The target is nucleoid-associated protein A1I_00660.

Target sequence: MVNFNQFLKQAQTMQKKMQEAQEQMANTRYTGKAGGGLVEIIATGKGEVEKVSIDASLLKEEEKEMLEDLIKVAFNDAKQKCDSDSQNSMSGALSGMSLPPGFKMPF

Starting binder sequence: SRLLNQIGRYLRQLSEALTHIRRNRERVSEAGLRIFYRTLDQLQAMVDAAAPKADPRQVRRLRRAIRRNKRAIEDLIAAMN

This is the structural model for those sequences.
């Protein structure tokens, strides 16, 4: 019979691949933009903001609310890119967990 | 989503394996069952991260399947002790 240990080894390999993907993503930078580039935010896969870039035209008292809105949009744009890349990386890690053709569970 | 479909396939395979083990009283290692439990925690985190942009019906199905598999593992471990 195909044994439980083979299925277990696949799960252990998957865990390693997922950890490796997560570690590689921690060093990846994601740029979010708002207002046609008036605000840009660079965040890493581990959730750290590395850079905030604000166009000088927004550094006026009357632009305060617009700046606040654009910061939110830029950050959420960076986050969306990170989340999308994370799903793709985890999908790749999981592709090795499918049972090979003809594989039968030991039970 | 491709990721969520892959998670669904894994959860079905695991559920079938756990049901077979329980019905036939097959001998399995507690350490192996705990590794699968840890894998389910990781899959839960992936489903939760994907949930805001995913089909809510699929997310609910996956969460239920994860809970069922966790309970099945817990019951098997309890029966061994």
């Amino acid at each position: 019979m195909v044994n439980f240990n083979q299925f277990l080894k696949q799960a252990q390999t998957m865990q390693k691949k997922m950890q490796e993907a997560q570690e590689q993503m921690a060093n990846t930078r994601y740029t979010g933009k708002a207002g046609g580039g008036l605000v840009e935010i660079i965040a890493t896969g581990k959730g750290e903001v590395e850079k905030v870039s604000i166009d000088a035209s927004l550094l006026k008292e009357e632009e305060k609310e617009m700046l606040e809105d654009l910061i939110k949009v830029a950050f959420n744009d960076a986050k969306q890119k990170c989340d999308s890349d994370s799903q793709n990386s985890m999908s790749g890690a999981l592709s090795g967990m499918s049972l090979p053709p003809g594989f039968k569970m030991p039970f | 989503s491709r990721l969520l479909n892959q998670i669904g396939r894994y959860l079905r395979q695991l559920s079938e394996a756990l049901t077979h083990i329980r019905r036939n009283r097959e001998r399995v290692s507690e350490a192996g069952l705990r590794i699968f439990y840890r894998t389910l925690d990781q899959l839960q985190a992936m489903v939760d991260a994907a949930a805001p942009k995913a089909d809510p019906r699929q997310v609910r199905r996956l969460r239920r399947a994860i809970r069922r598999n966790k309970r099945a593992i817990e019951d098997l471990i309890a029966a061994m002790n």

Every structure and binding outcome here is computed, and none has been measured.

How does a candidate with A to L at position 17, L to Y at position 18 and H to L at position 20 compare with the starting binder in predicted affinity? Binder A17 and H20 rest against target F107, H20 also hydrogen-bonds to its backbone, and L18 has no steady target contact.

Prediction: It falls short, so the start remains the parent sequence, the best so far. No reliable bound structure emerges, and the blame cannot be assigned to one swap.

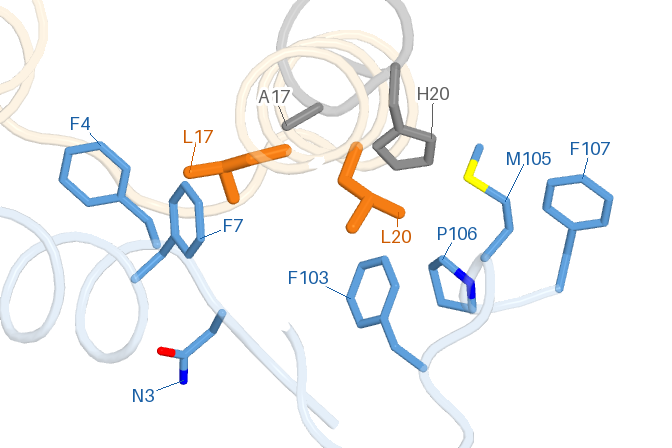
H to L at position 20 and A to L at position 17 are shown with old side chains gray, new ones orange, and target residues, including F4, F7 and F107, blue. Each close-up shows one of several predicted models, with close polar atoms joined by dashes; the text follows the consensus of the predictions, so the two can differ.

Is a candidate with L to E at position 3 modelled as a tighter or a looser binder? Binder L3 lies against target Q87, M90 and L94.

Prediction: Looser. Its placement on the target is uncertain, probably because a charged glutamate suits the greasy M90 and L94 poorly.

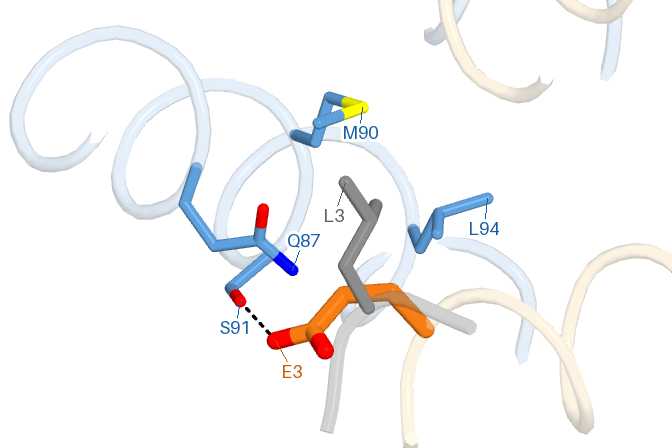
L to E at position 3 is shown with target Q87, M90, S91 and L94.

Does Y to F at position 10 hurt predicted binding? The binder's tyrosine, in its first helix, touches target F7 and M97.

Prediction: No, it helps, and the swap enters the parent sequence. F10 keeps both partners and adds target M14, which binder T39 stops touching. Removing the hydroxyl likely fits the ring better to these nonpolar surroundings.

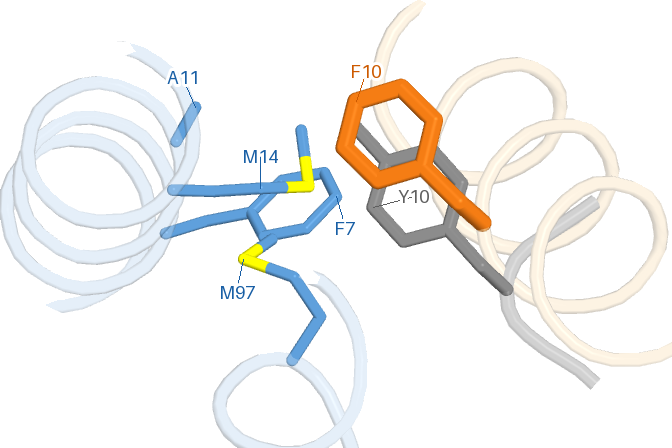
Y to F at position 10 is shown with target F7, A11, M14 and M97.

True or false: L to E at position 3, F to Y at position 10 and Q to L at position 13 together cost predicted binding? Binder L3 meets target Q87 and M90, F10 meets target F7, M14 and M97, and Q13 meets target F7 and L99.

Prediction: True, much is lost, and the complex cannot be modelled reliably. E3 and Y10 have each been disfavored alone and plausibly contribute, while the effect of L13 is unknown.

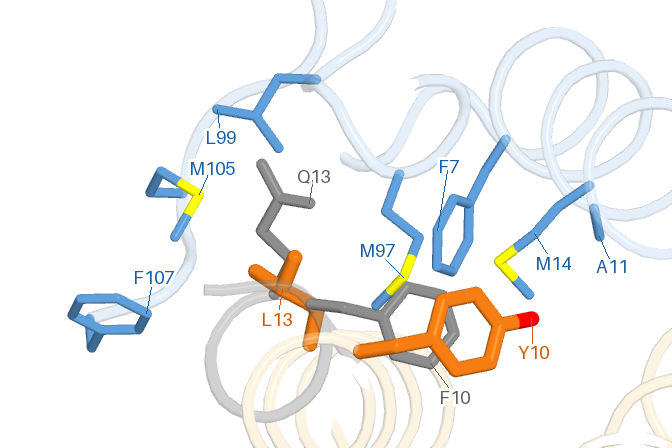
F to Y at position 10 and Q to L at position 13 are shown with target F7, M14, M97 and L99.

How does predicted affinity fare with E to I at position 26, G to R at position 32 and L to R at position 43? The original residues only graze target M1, L8 and L94, respectively.

Prediction: It falls far below that of the parent sequence, with no dependable binding arrangement. Bulky, charged arginines near the target's leucines may be responsible, though no swap is isolated.

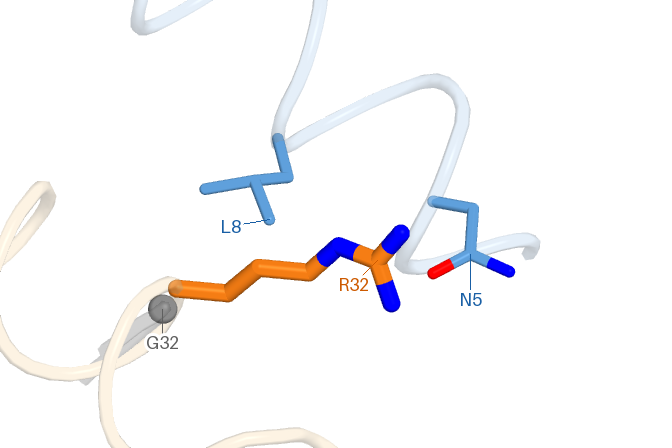
G to R at position 32 is shown with target N5 and L8.

Is modelled binding tighter or looser with K to Q at position 53? This binder loop residue brushes target D83.

Prediction: Neither; affinity is about the same, and the parent sequence stands. Q53 only skims target D83 and Q87, so the position seems too peripheral to matter much.

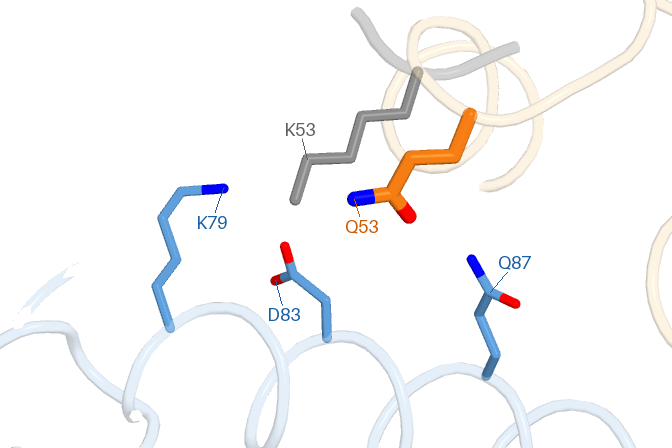
K to Q at position 53 is shown with target K79, D83 and Q87.

Is F to S at position 36 expected to harm binding? From the binder's second helix, F36 nestles among target F4, F7, L8 and A11.

Prediction: Yes, binding suffers badly. The candidate finds no convincing fit, presumably because a small, polar serine leaves this hydrophobic patch unfilled.

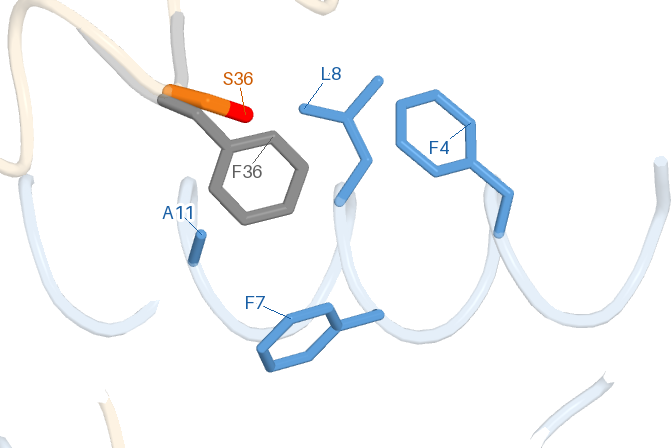
F to S at position 36 is laid onto the parent sequence's pose, beside target F4, F7, L8 and A11.

True or false: T to I at position 39 weakens computed binding? Binder T39 hydrogen-bonds to target Q15.

Prediction: False; it gains binding, and the swap is carried forward. I39 trades the hydrogen bond for packing against target A11, M14 and Q15, which suggests that nonpolar bulk is worth more here.

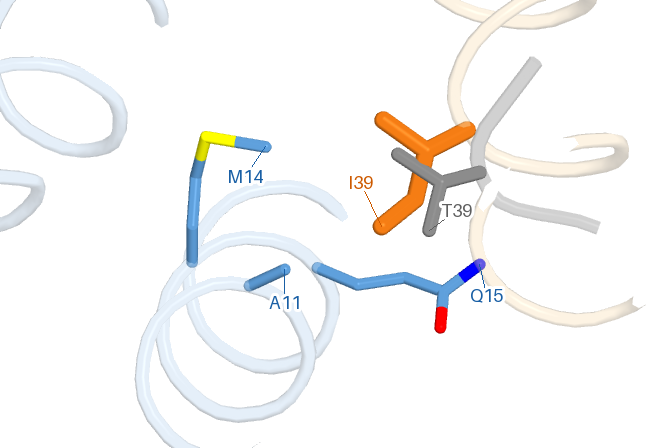
T to I at position 39 is shown with target A11, M14 and Q15.

How does I to A at position 39 compare with the new parent sequence in predicted affinity? Binder I39 spans target A11, M14 and Q15.

Prediction: It falls far short. A39 reaches only Q15, and binder L3 and I7 lose target L94. Despite new contacts elsewhere, alanine appears too short to cover this stretch of target helix.

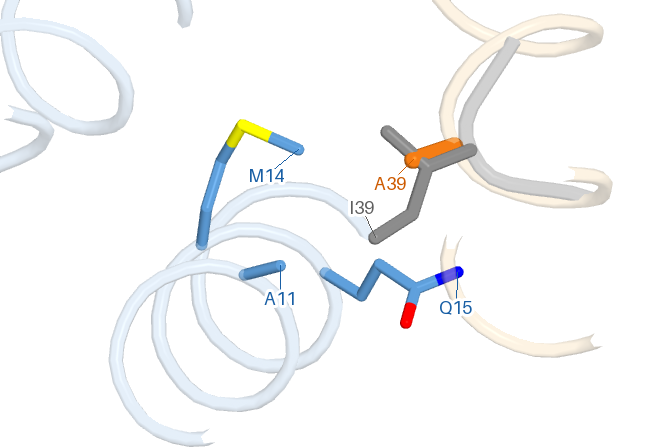
I to A at position 39 is shown with target A11, M14 and Q15.

Does G to I at position 32 tighten or loosen predicted binding? Binder G32 makes only glancing contact with target F4 and L8.

Prediction: It loosens it greatly, leaving no trustworthy model of the complex. Glycine may allow a close approach that a large side chain blocks.

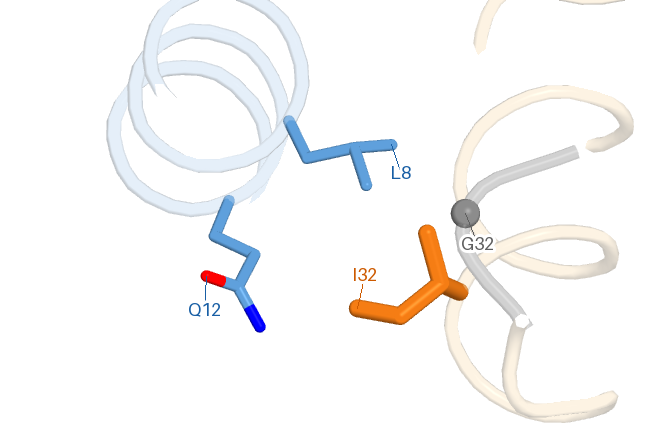
G to I at position 32 is shown with target L8 and Q12.

Does R to P at position 38 hurt modelled binding? Binder R38, in the second helix, scarcely reaches target Q15.

Prediction: No, it is essentially neutral, and is not kept. P38 also grazes Q15. Binder F10 gains target A11, while I39 loses target M14 and Q42 loses its hydrogen bond to target Q15. Proline usually strains a helix, and the contacts do not explain the tolerance.

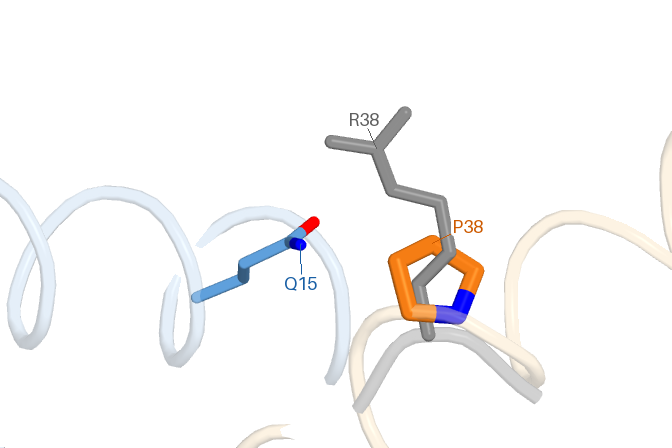
R to P at position 38 is shown with target Q15.

True or false: I to V at position 21 sacrifices predicted binding? Binder I21 leans on target F4.

Prediction: False; binding is retained, and the parent sequence is unchanged. V21 still meets F4, and binder F10 picks up target A11. The shorter branched side chain apparently suffices.

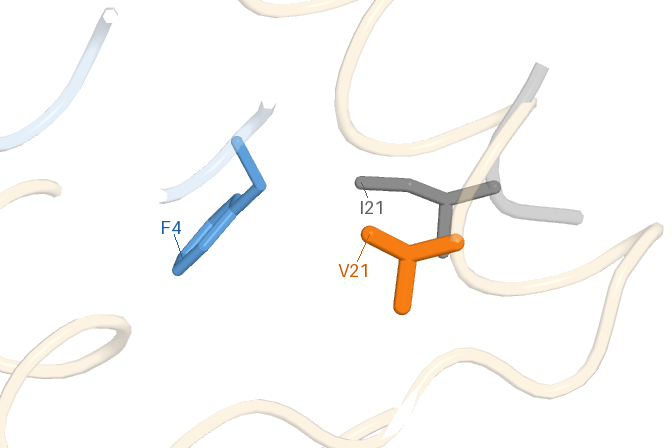
I to V at position 21 is shown with target F4.

Where does L to N at position 3 leave computed affinity? Binder L3 contacts target Q87, M90 and L94.

Prediction: Below that of the parent sequence. N3 hydrogen-bonds to the backbone of target Q87 and S91 and touches S91 and L94, but gives up M90, while binder Q6 loses its hold on S91. As with glutamate, a polar group seems a poor exchange for leucine's packing.

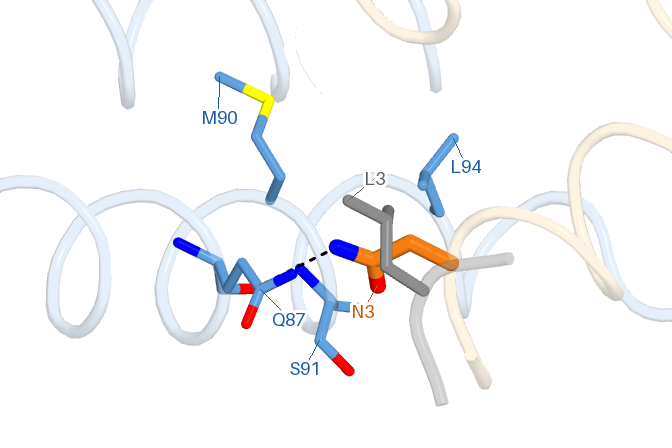
L to N at position 3 is shown with target Q87, M90, S91 and L94.

Is a candidate with F to Y at position 36 expected to bind more tightly or more loosely? Binder F36 sits against target F4, F7, L8 and A11.

Prediction: Far more loosely. Y36 keeps F7 and A11 and hydrogen-bonds to target Q10, but loses F4 and L8 as the binder shifts. The hydrophobic patch probably cannot accommodate the hydroxyl in the original arrangement.

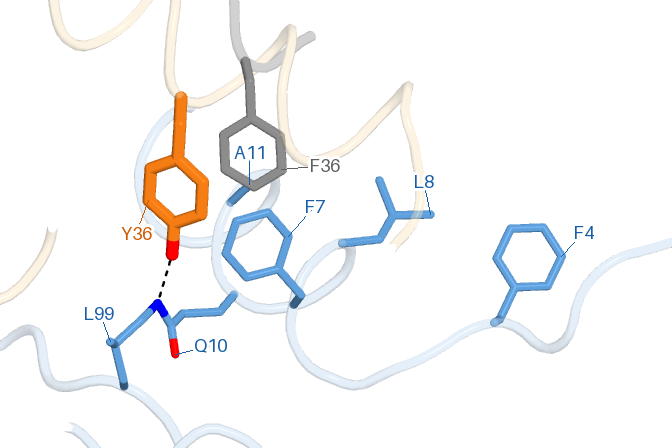
F to Y at position 36 is shown with target F4, F7, L8, Q10 and A11.

Does F to M at position 36 damage predicted binding? The swap replaces the same ring, lodged among target F4, F7, L8 and A11.

Prediction: No, it is about neutral, and the parent sequence keeps F36. M36 holds the same partners, while binder L14 and A17 gain target F4 and I39 loses target M14. The site seems to need hydrophobic bulk, aromatic or not.

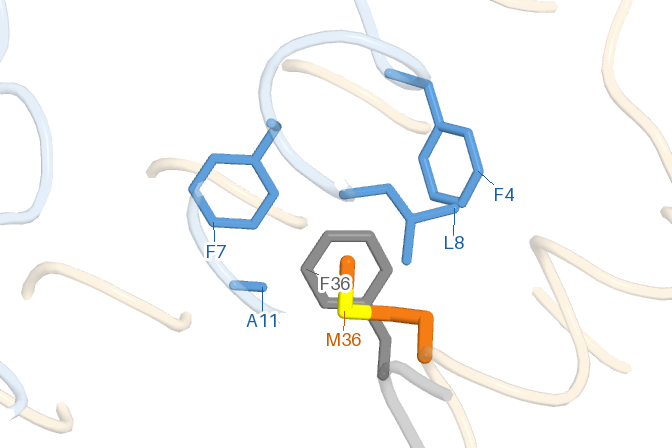
F to M at position 36 is shown with target F4, F7, L8 and A11.

True or false: R to F at position 2, E to R at position 26 and G to L at position 32 together reduce modelled binding? Binder R2 lightly touches target S91, E26 skims target F4, and G32 brushes target F4 and L8.

Prediction: True, the loss is large, and the bound position is unresolved. Crowding at position 32 would fit the isoleucine result, though the other swaps may contribute.

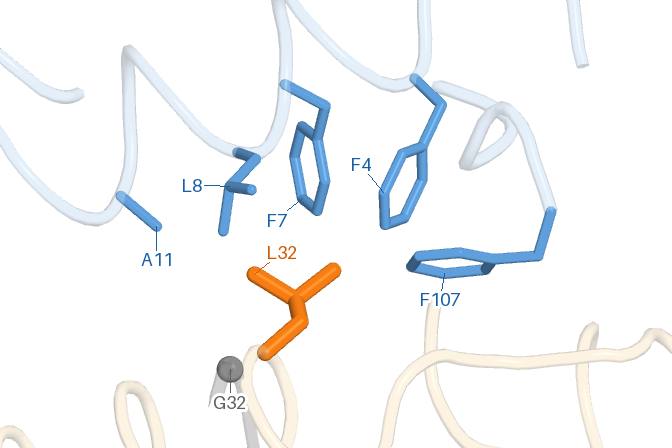
G to L at position 32 is shown with target F4, F7, L8 and A11.

How does a candidate with Q to L at position 6, Q to R at position 13 and R to S at position 38 compare in predicted affinity? Binder Q6 hydrogen-bonds to target S91 and lies against S91 and L94, Q13 touches target F7 and L99, and R38 grazes target Q15.

Prediction: It outperforms the parent sequence and replaces it. L6 covers target S91, L94 and S95. R13 keeps target F7 and hydrogen-bonds to Q10 and the M97 backbone, and S38 hydrogen-bonds to target Q15. Both packing and polar contacts may help, but no swap can be credited alone.

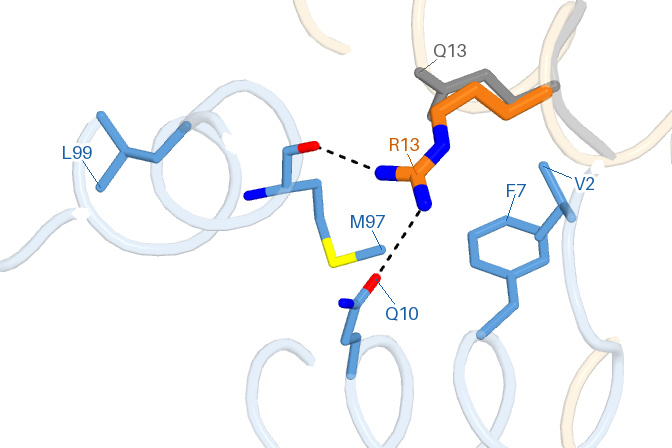
Q to R at position 13 is shown with target F7, Q10, M97 and L99.

Is computed binding tighter or looser with L to G at position 6? Binder L6 rests on target S91, L94 and S95.

Prediction: Looser, so L6 stays. G6 hardly reaches target L94, and binder I7 loses that contact. Glycine likely removes useful packing and may also destabilize the helix.

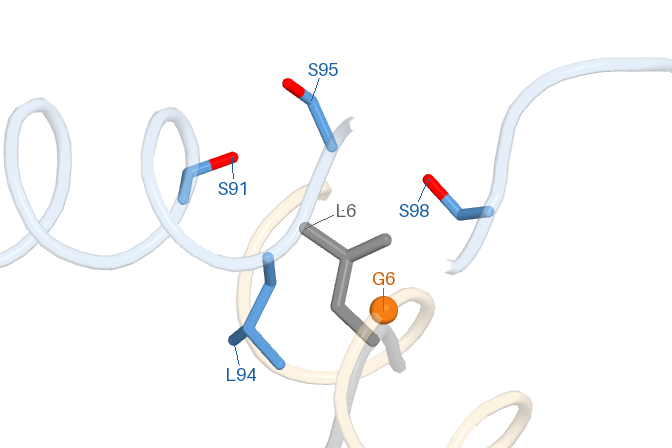
L to G at position 6 is shown with target S91, L94, S95 and S98.

Which candidate is best overall? It carries Q to L at position 6, Y to F at position 10, Q to R at position 13, R to S at position 38 and T to I at position 39. It is predicted to bind far better than the start, with a confidently modelled interface.

Its sequence: SRLLNLIGRFLRRLSEALTHIRRNRERVSEAGLRIFYSILDQLQAMVDAAAPKADPRQVRRLRRAIRRNKRAIEDLIAAMN

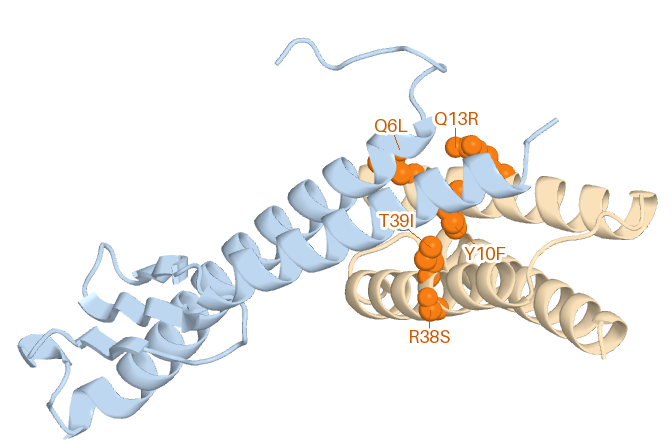
The whole final complex is shown with the target pale blue, the binder pale orange and side chains that differ from the start as orange spheres.

What does this target want from a binder? The predictions favor a hydrophobic face across two binder helices, covering target F4, F7, L8, A11 and M14 along with M90, L94 and M97. They prefer phenylalanine at binder position 10, phenylalanine or methionine at 36, isoleucine at 39 and leucine at 3. Leucine beats glycine at 6, whereas glycine is the best residue tried at 32. Hydrogen-bonding R13 and S38 are favored as a set with L6, and positions 21, 38 and 53 tolerate the swaps tried.

The predictions argue against polar or charged side chains at binder position 3, hydroxyl groups at 10 and 36, small residues at 6, 36 and 39, and bulk at 32. At positions 3, 36 and 39, they favor nonpolar packing even when a polar alternative offers a hydrogen bond.